Interviewer: The target is a GNAT family acetyltransferase from Rhodospirillales: MKIIGFRAEHLENLTLQPAQSDMARYMSQSYGTALAQSGNAFTAIKGGRVLGCAGVELIWANRGIAWSLLGKMTGPEMLGIHRRVSEFLNKQSLRRIEMTVDAAHTAGHRWARMLGFQLEGRLQAYTPEGRDCDLYARIKR

The starting nanobody, numbered sequentially like the target, is: QVQLVESGGGLVQAGGSLRLSCAASGFTSNPNYMAWYRQAPGKEREWVAAIDTITGAIKYADSVKGRFTISRDNAKNTVYLQMNSLKPEDTAVYYCYVFKGFFYWGQGTQVTVSA

Co-folded model of the target and the binder:
């Protein structure tokens, strides 16, 4: 598994996991370009296949939102992704990193906790389709 | 479908003012964060101003503090950026940015400040 800087064209070679499939309609060329312009995102590649992309977008100074876009992968590949995301998050100098998880996405909640995020609250009727999410934060003192 | 519609950009002399608007539609409830970013040619995006709609907290980049004001009309789900005492270095494309489970970006509106 290789880690390289995220580029918008990496999204063209990524078929999202079913849990993220509703995000695909927002993944335009301009969306990928905007994410890449932060300079704070990476892509995981194995054998020419994009496994996933992840990064942190700033809201304001010392506060960001973690995001990930994941493809189909094996258990060992997901373990590798987890390790690289953990390293990436540990290197962030931000006081606060947030993320949201769809309330029904059990694996996402487990992964958020494994990454060191802590639950802060329920966001009711949060998605465009009206589903609840949970807000998680990772604090660096 | 989520849509962000930006307006209010234009050409203005230094010292002048502009008011940018961003109308957000397609949300079932209020977004978590509404913000303005800007990008000048050849530079990375620069965060300008943001409002956390959960706590009501407002923050500005140091370069615009005291000159720009972000505000929100909850009834219209619209965020505004009042830009006063504009300088040539404020020249950029200004983007509306909303986060609610996903990042949503407007198309951008050009602001040009002549000397």
């Amino acid at each position: 598994m290789k880690i390289i800087g995220f580029r918008a064209e990496h999204l063209e070679n990524l078929t999202l996991q079913p849990a993220q499939s509703d995000m695909a309609r927002y993944m335009s060329q301009s969306y990928g370009t905007a994410l890449a312009q932060s300079g704070n995102a990476f892509t995981a590649i194995k054998g020419g296949r994009v496994l996933g992309c992840a990064g942190v977008e700033l809201i304001w100074a010392n506060r960001g939102i973690a995001w990930s876009l994941l493809g189909k992968m094996t258990g060992p590949e997901m373990l590798g992704i987890h390790r690289r995301v953990s390293e990436f998050l540990n290197k962030q100098s931000l006081r606060r990193i947030e993320m949201t998880v769809d309330a029904a996405h059990t694996a996402g909640h487990r992964w958020a906790r494994m990454l060191g995020f802590q639950l802060e609250g329920r966001l009711q009727a949060y998605t465009p389709e009206g589903r609840d999410c949970d807000l998680y934060a990772r604090i660096k003192r | 479908q989520v849509q962000l519609v930006e307006s209010g950009g234009g050409l203005v002399q230094a010292g002048g003012s502009l008011r940018l608007s961003c109308a957000a539609s397609g949300f079932t409830s209020n977004p978590n964060y509404m913000a303005w970013y800007r990008q000048a040619p050849g530079k990375e995006r620069e965060w300008v101003a943001a409002i956390d709609t959960i706590t009501g907290a407002i923050k500005y980049a140091d370069s615009v503090k005291g000159r720009f004001t972000i505000s929100r009309d909850n009834a219209k789900n619209t965020v505004y950026l009042q830009m006063n005492s504009l300088k040539p270095e404020d020249t950029a494309v200004y983007y509306c940015y909303v986060f609610k489970g996903f990042f949503y970006w407007g198309q951008g509106t050009q602001v040009t400040v002549s000397a």

Designer: All structures and binding effects here are computed predictions, not measurements.

Interviewer: What does G26->E/G101->P/F103->Y do to the binder?

Designer: It is predicted to bind worse. In the starting CDR3, G101's backbone hydrogen-bonds to target Y126, and F103 lies against target Y31, E57, I65 and W67. Proline may distort that loop, but the variant has no reliable pose, so the cause is uncertain.

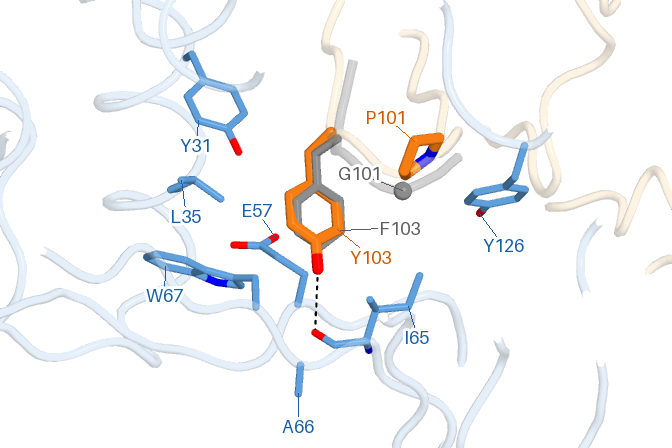
F103->Y and G101->P near target Y31, W67 and Y126, with old side chains gray, new ones orange and target residues blue. In every panel, a dashed line is a polar contact in that particular model; some don't hold up in repeat predictions, and the text doesn't count them.

Interviewer: And T28->I/I51->D/D52->L?

Designer: Predicted binding is reduced, again without a dependable pose. Binder T28 originally hydrogen-bonds to target A125's backbone, and binder D52 forms a salt bridge with target R63. Hydrocarbon side chains can do neither, which may contribute.

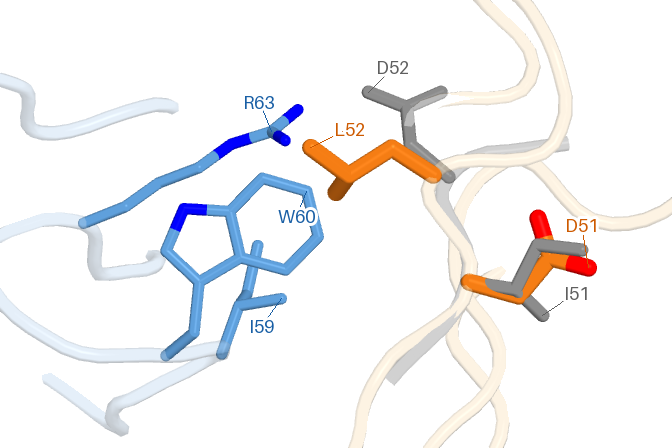
D52->L and I51->D overlaid on the earlier pose, near target I59, W60 and R63.

Interviewer: What about Y33->E/Y97->Q?

Designer: It scores below the start and cannot be placed with confidence. Binder Y33 originally rests on target I59, while Y97 grazes target E57 and L58. Losing both rings plausibly removes hydrophobic cover from that strand.

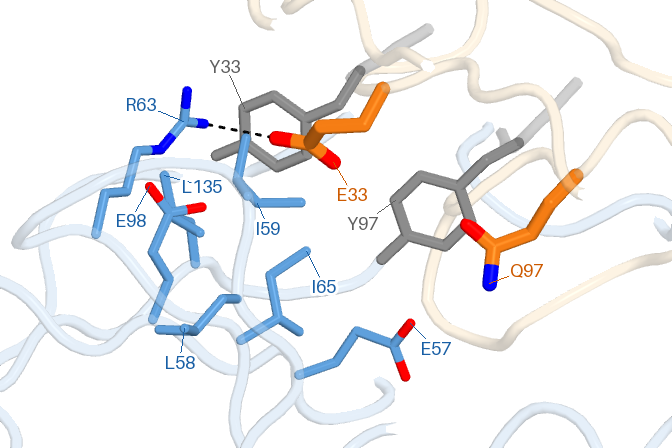
Y33->E and Y97->Q near target E57, L58 and I59.

Interviewer: How does F103->W fare alone?

Designer: It is predicted to destabilize the complex. No trustworthy pose emerges, but the larger ring may not fit between target Y31, I65 and W67.

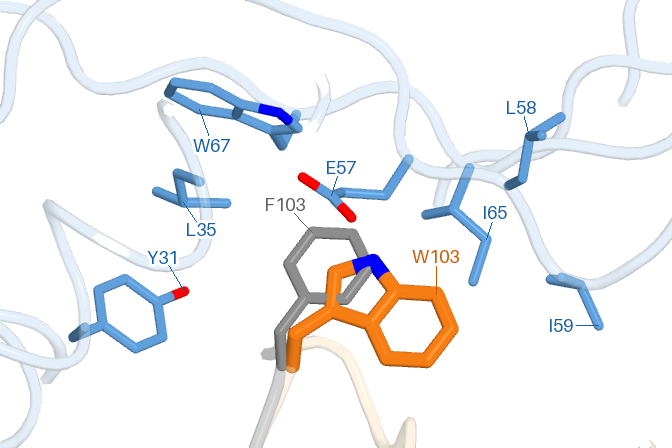
F103->W overlaid on the earlier pose, near target Y31, I65 and W67.

Interviewer: And K59->W, in CDR2?

Designer: The modelled interaction gets weaker. The lysine lies against target W60, where tryptophan may be too bulky, though its placement is uncertain. The start remains the running best.

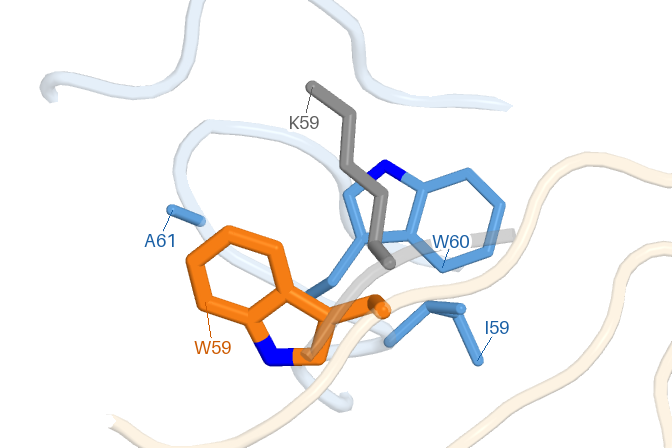
K59->W near target I59, W60 and A61.

Interviewer: What happens with Y104->E, in CDR3?

Designer: Predicted binding is improved, making this the running best. Glutamate keeps tyrosine's contact with target Y26 and adds a hydrogen bond to it, which may explain the gain. Binder W105 also reaches target L35, although binder V2 and F103 each lose some packing.

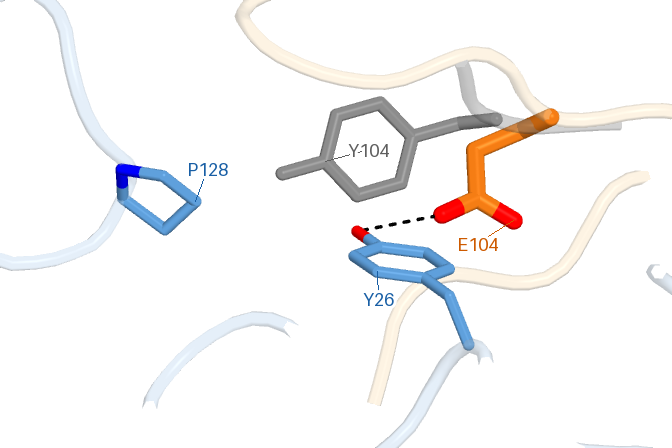
Y104->E near target Y26 and P128.

Interviewer: And P31->I/T55->G/F102->L?

Designer: It scores far below the running best, with no reliable pose. Of these binder residues, only F102 has steady contacts beforehand, with target M23 and Y26. Losing its ring could matter, as could changed flexibility in CDR1 and CDR2.

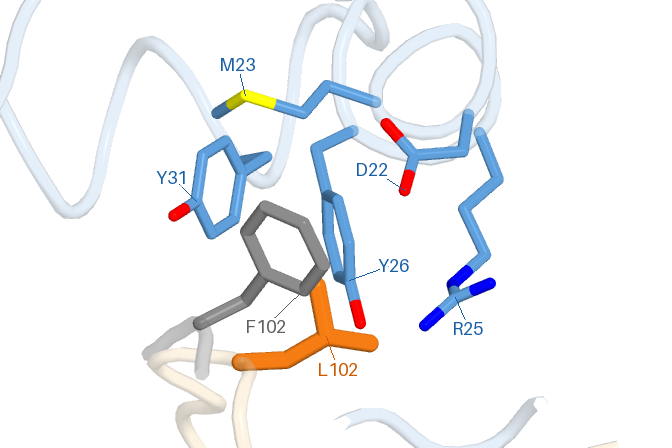
F102->L overlaid on the earlier pose, near target M23 and Y26.

Interviewer: What about F99->Y/K100->A/E104->Y, all in CDR3?

Designer: This is predicted to bind better and is carried forward. Y99 keeps target I65, adds packing with target T100 and Y126, and hydrogen-bonds to that threonine, plausibly through its new hydroxyl. A100, like the lysine, only brushes the target. The restored Y104 gives up the hydrogen bond to target Y26 but touches P128, as binder F27 and T28 now do. No single mutation can take the credit.

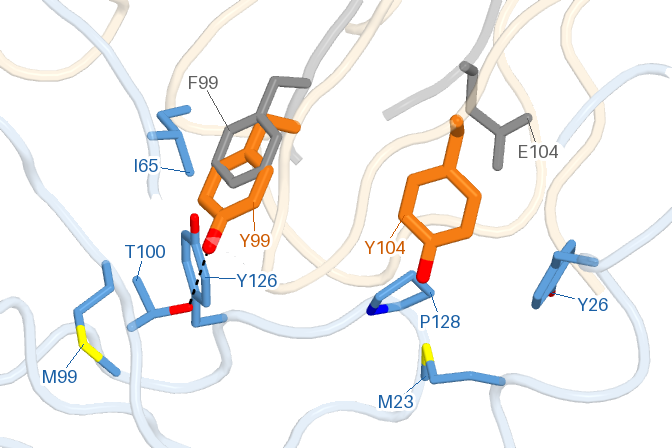
F99->Y and E104->Y near target Y26, I65, T100 and P128.

Interviewer: How does T28->M/N32->E/Y99->W compare?

Designer: The modelled interaction weakens. M28 loses threonine's hydrogen bonds to the backbone of target T127, P128 and G130. E32 brings a negative charge near target E98, and W99 hydrogen-bonds to target Y126 instead of T100. Any of these could contribute.

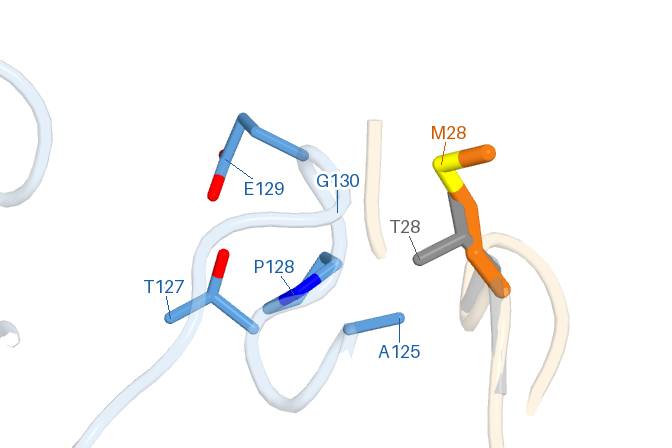
T28->M near target T127, P128, E129 and G130.

Interviewer: And Y99->F/Y104->D?

Designer: Predicted binding is reduced. Without the hydroxyl, F99 cannot hydrogen-bond to target T100, and D104 loses steady contact with target Y26 and P128. Since glutamate works at binder position 104, aspartate may simply be too short.

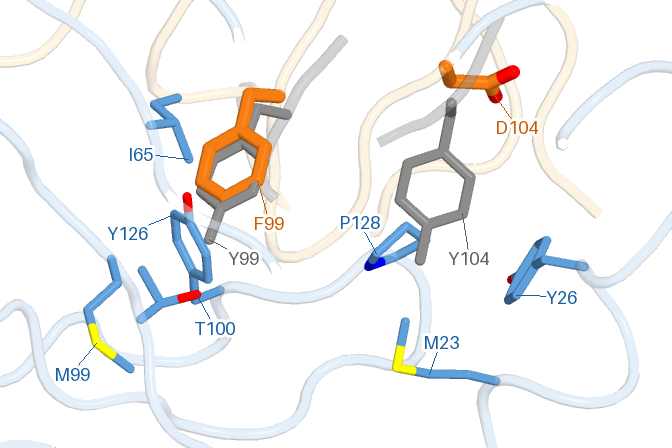
Y99->F and Y104->D near target Y26, T100 and P128.

Interviewer: What does T28->E/G101->N do?

Designer: The pair is predicted to stabilize the complex and joins the running best. In CDR1, E28 makes a backbone-to-backbone hydrogen bond with target P128 and lies along E129 and G130. Where glycine hardly touches anything, N101 hydrogen-bonds to target T100 and nestles against Y126, T127 and C133, apparently filling unused space.

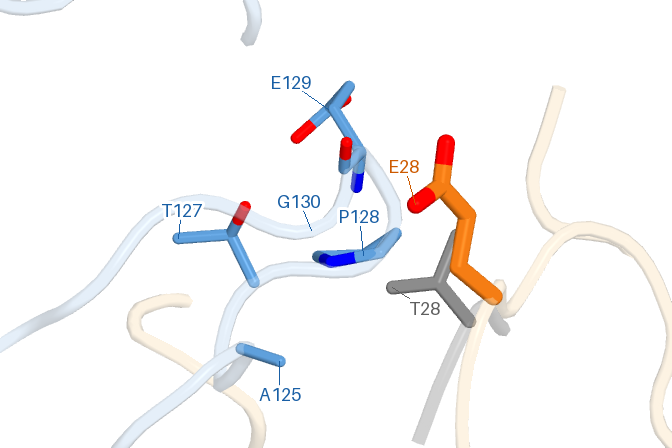
T28->E near target P128, E129 and G130.

Interviewer: And T55->S, in CDR2?

Designer: It scores above the running best and is kept. Threonine has no steady contact, and serine only skims target W60 and R63. Elsewhere, binder F103 trades target W67 for I59, and binder Y99 loses its bond to target T100's backbone while still hydrogen-bonding to that residue. The contacts don't explain the gain.

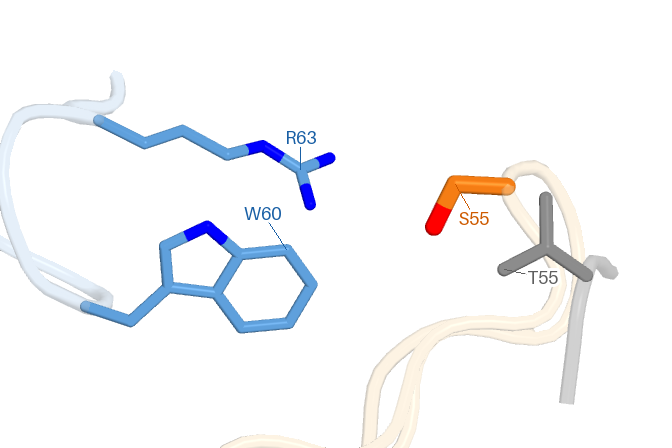
T55->S near target W60 and R63.

Interviewer: What about G26->R/I54->A/F103->L?

Designer: It is predicted to bind far worse. A54 loses isoleucine's contact with target L123. L103 keeps the backbone hydrogen bond to target Y31 but leaves I59 and I65 for W67. Binder position 26 remains peripheral, so lost hydrophobic packing is a likely cause, though the mutations aren't separated.

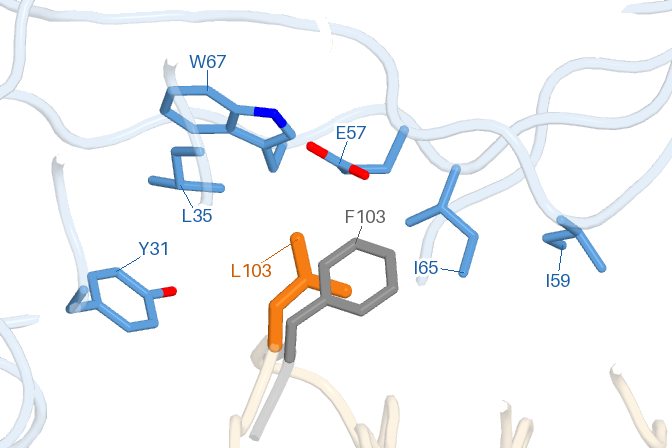
F103->L near target Y31, I59, I65 and W67.

Interviewer: How does N101->D fare?

Designer: The modelled interaction gets much weaker. Aspartate still touches target T127 but loses the hydrogen bond to T100 and the packing with Y126 and C133. Its shape resembles asparagine's, but it puts a negative charge near target E129, suggesting this spot favors a neutral side chain.

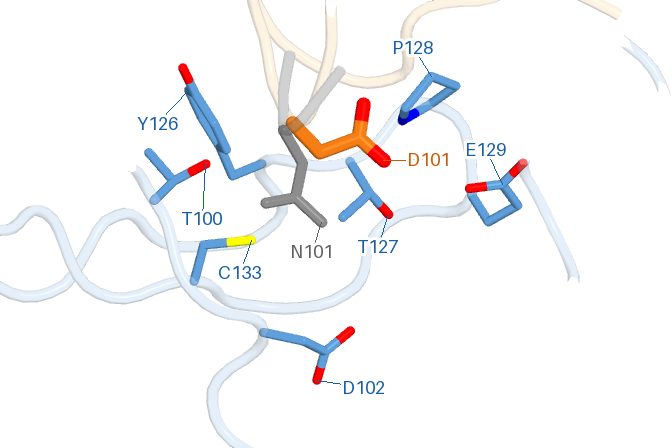
N101->D near target T100, Y126, T127 and E129.

Interviewer: And E28->W?

Designer: Predicted binding is greatly reduced. Tryptophan only grazes target P128, losing the backbone hydrogen bond and the contacts with target E129 and G130. Its bulk probably keeps CDR1 from settling against that loop.

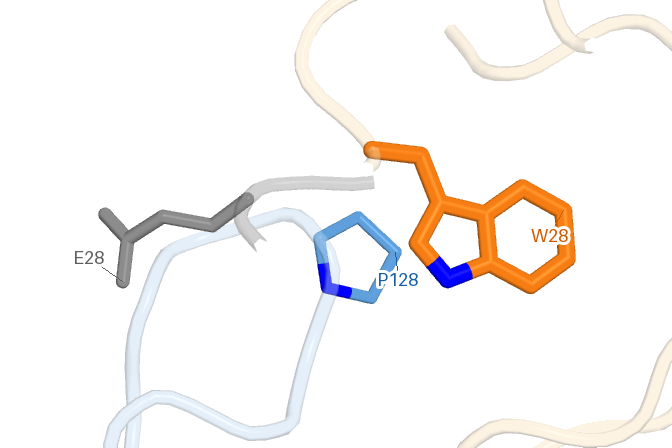
E28->W near target P128, with the old binder overlaid on the new pose.

Interviewer: What about the reversion E28->T/N101->G?

Designer: It scores far below the running best. T28 still hydrogen-bonds to the backbone of target P128 and G130, whereas G101 gives up asparagine's hold on target T100, Y126, T127 and C133. That points toward binder position 101, without isolating it.

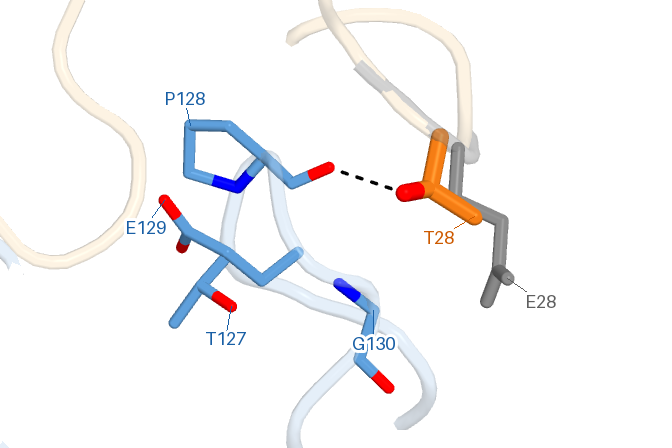
E28->T near target P128, E129 and G130.

Interviewer: And Y99->F/F102->L?

Designer: This is predicted to destabilize the complex. F99 keeps target I65 but loses T100 and Y126. L102 stays on target M23 but shifts from Q20 and L69 toward Y26, M27 and Y31. Either the missing hydrogen bond or the rearranged packing could be responsible.

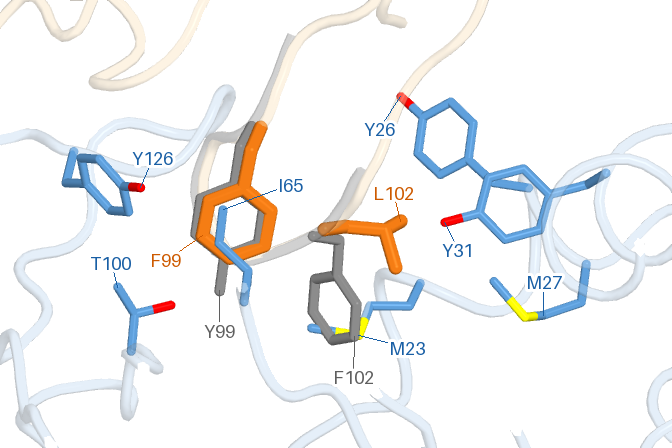
F102->L and Y99->F near target M23, Y26, I65 and T100.

Interviewer: Which design is best overall?

Designer: The one carrying T28->E/T55->S/F99->Y/K100->A/G101->N. It is predicted to bind far better than the start, with a confidently modelled interface: QVQLVESGGGLVQAGGSLRLSCAASGFESNPNYMAWYRQAPGKEREWVAAIDTISGAIKYADSVKGRFTISRDNAKNTVYLQMNSLKPEDTAVYYCYVYANFFYWGQGTQVTVSA

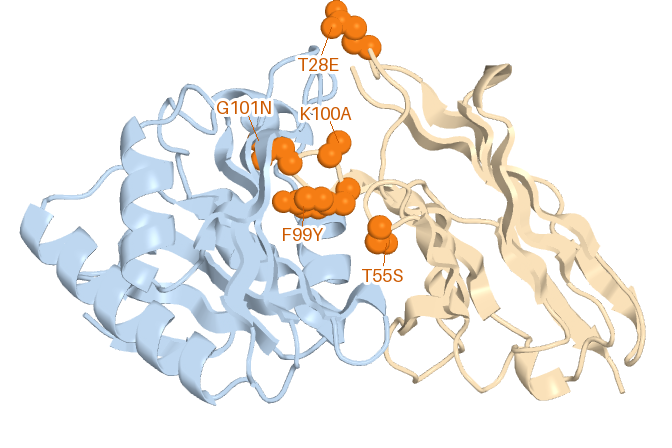
The final complex, with the target pale blue, the binder pale orange and side chains that differ from the start as orange spheres.

Interviewer: What does this target want from a binder?

Designer: The predictions favor an aromatic CDR3 with neutral hydrogen-bonding groups. Binder Y99 and N101 both engage target T100 and Y126. Phenylalanines suit binder positions 102, against target M23 and L69, and 103, against target I59 and I65. Position 104 appears to need enough reach for target Y26, which tyrosine and glutamate both offer.

Around that core, they favor binder E28 beside the target's P128 loop and serine at 55. The best design also keeps binder I54 on target L123, binder D52 paired with target R63, and binder Y33, W47 and K59 around target W60.

They disfavor tryptophan at binder positions 28, 59 and 103, and aspartate at 101. Removing Y99's hydroxyl or putting leucine at 102 or 103 also looks unfavorable, though that evidence comes only from combined mutations.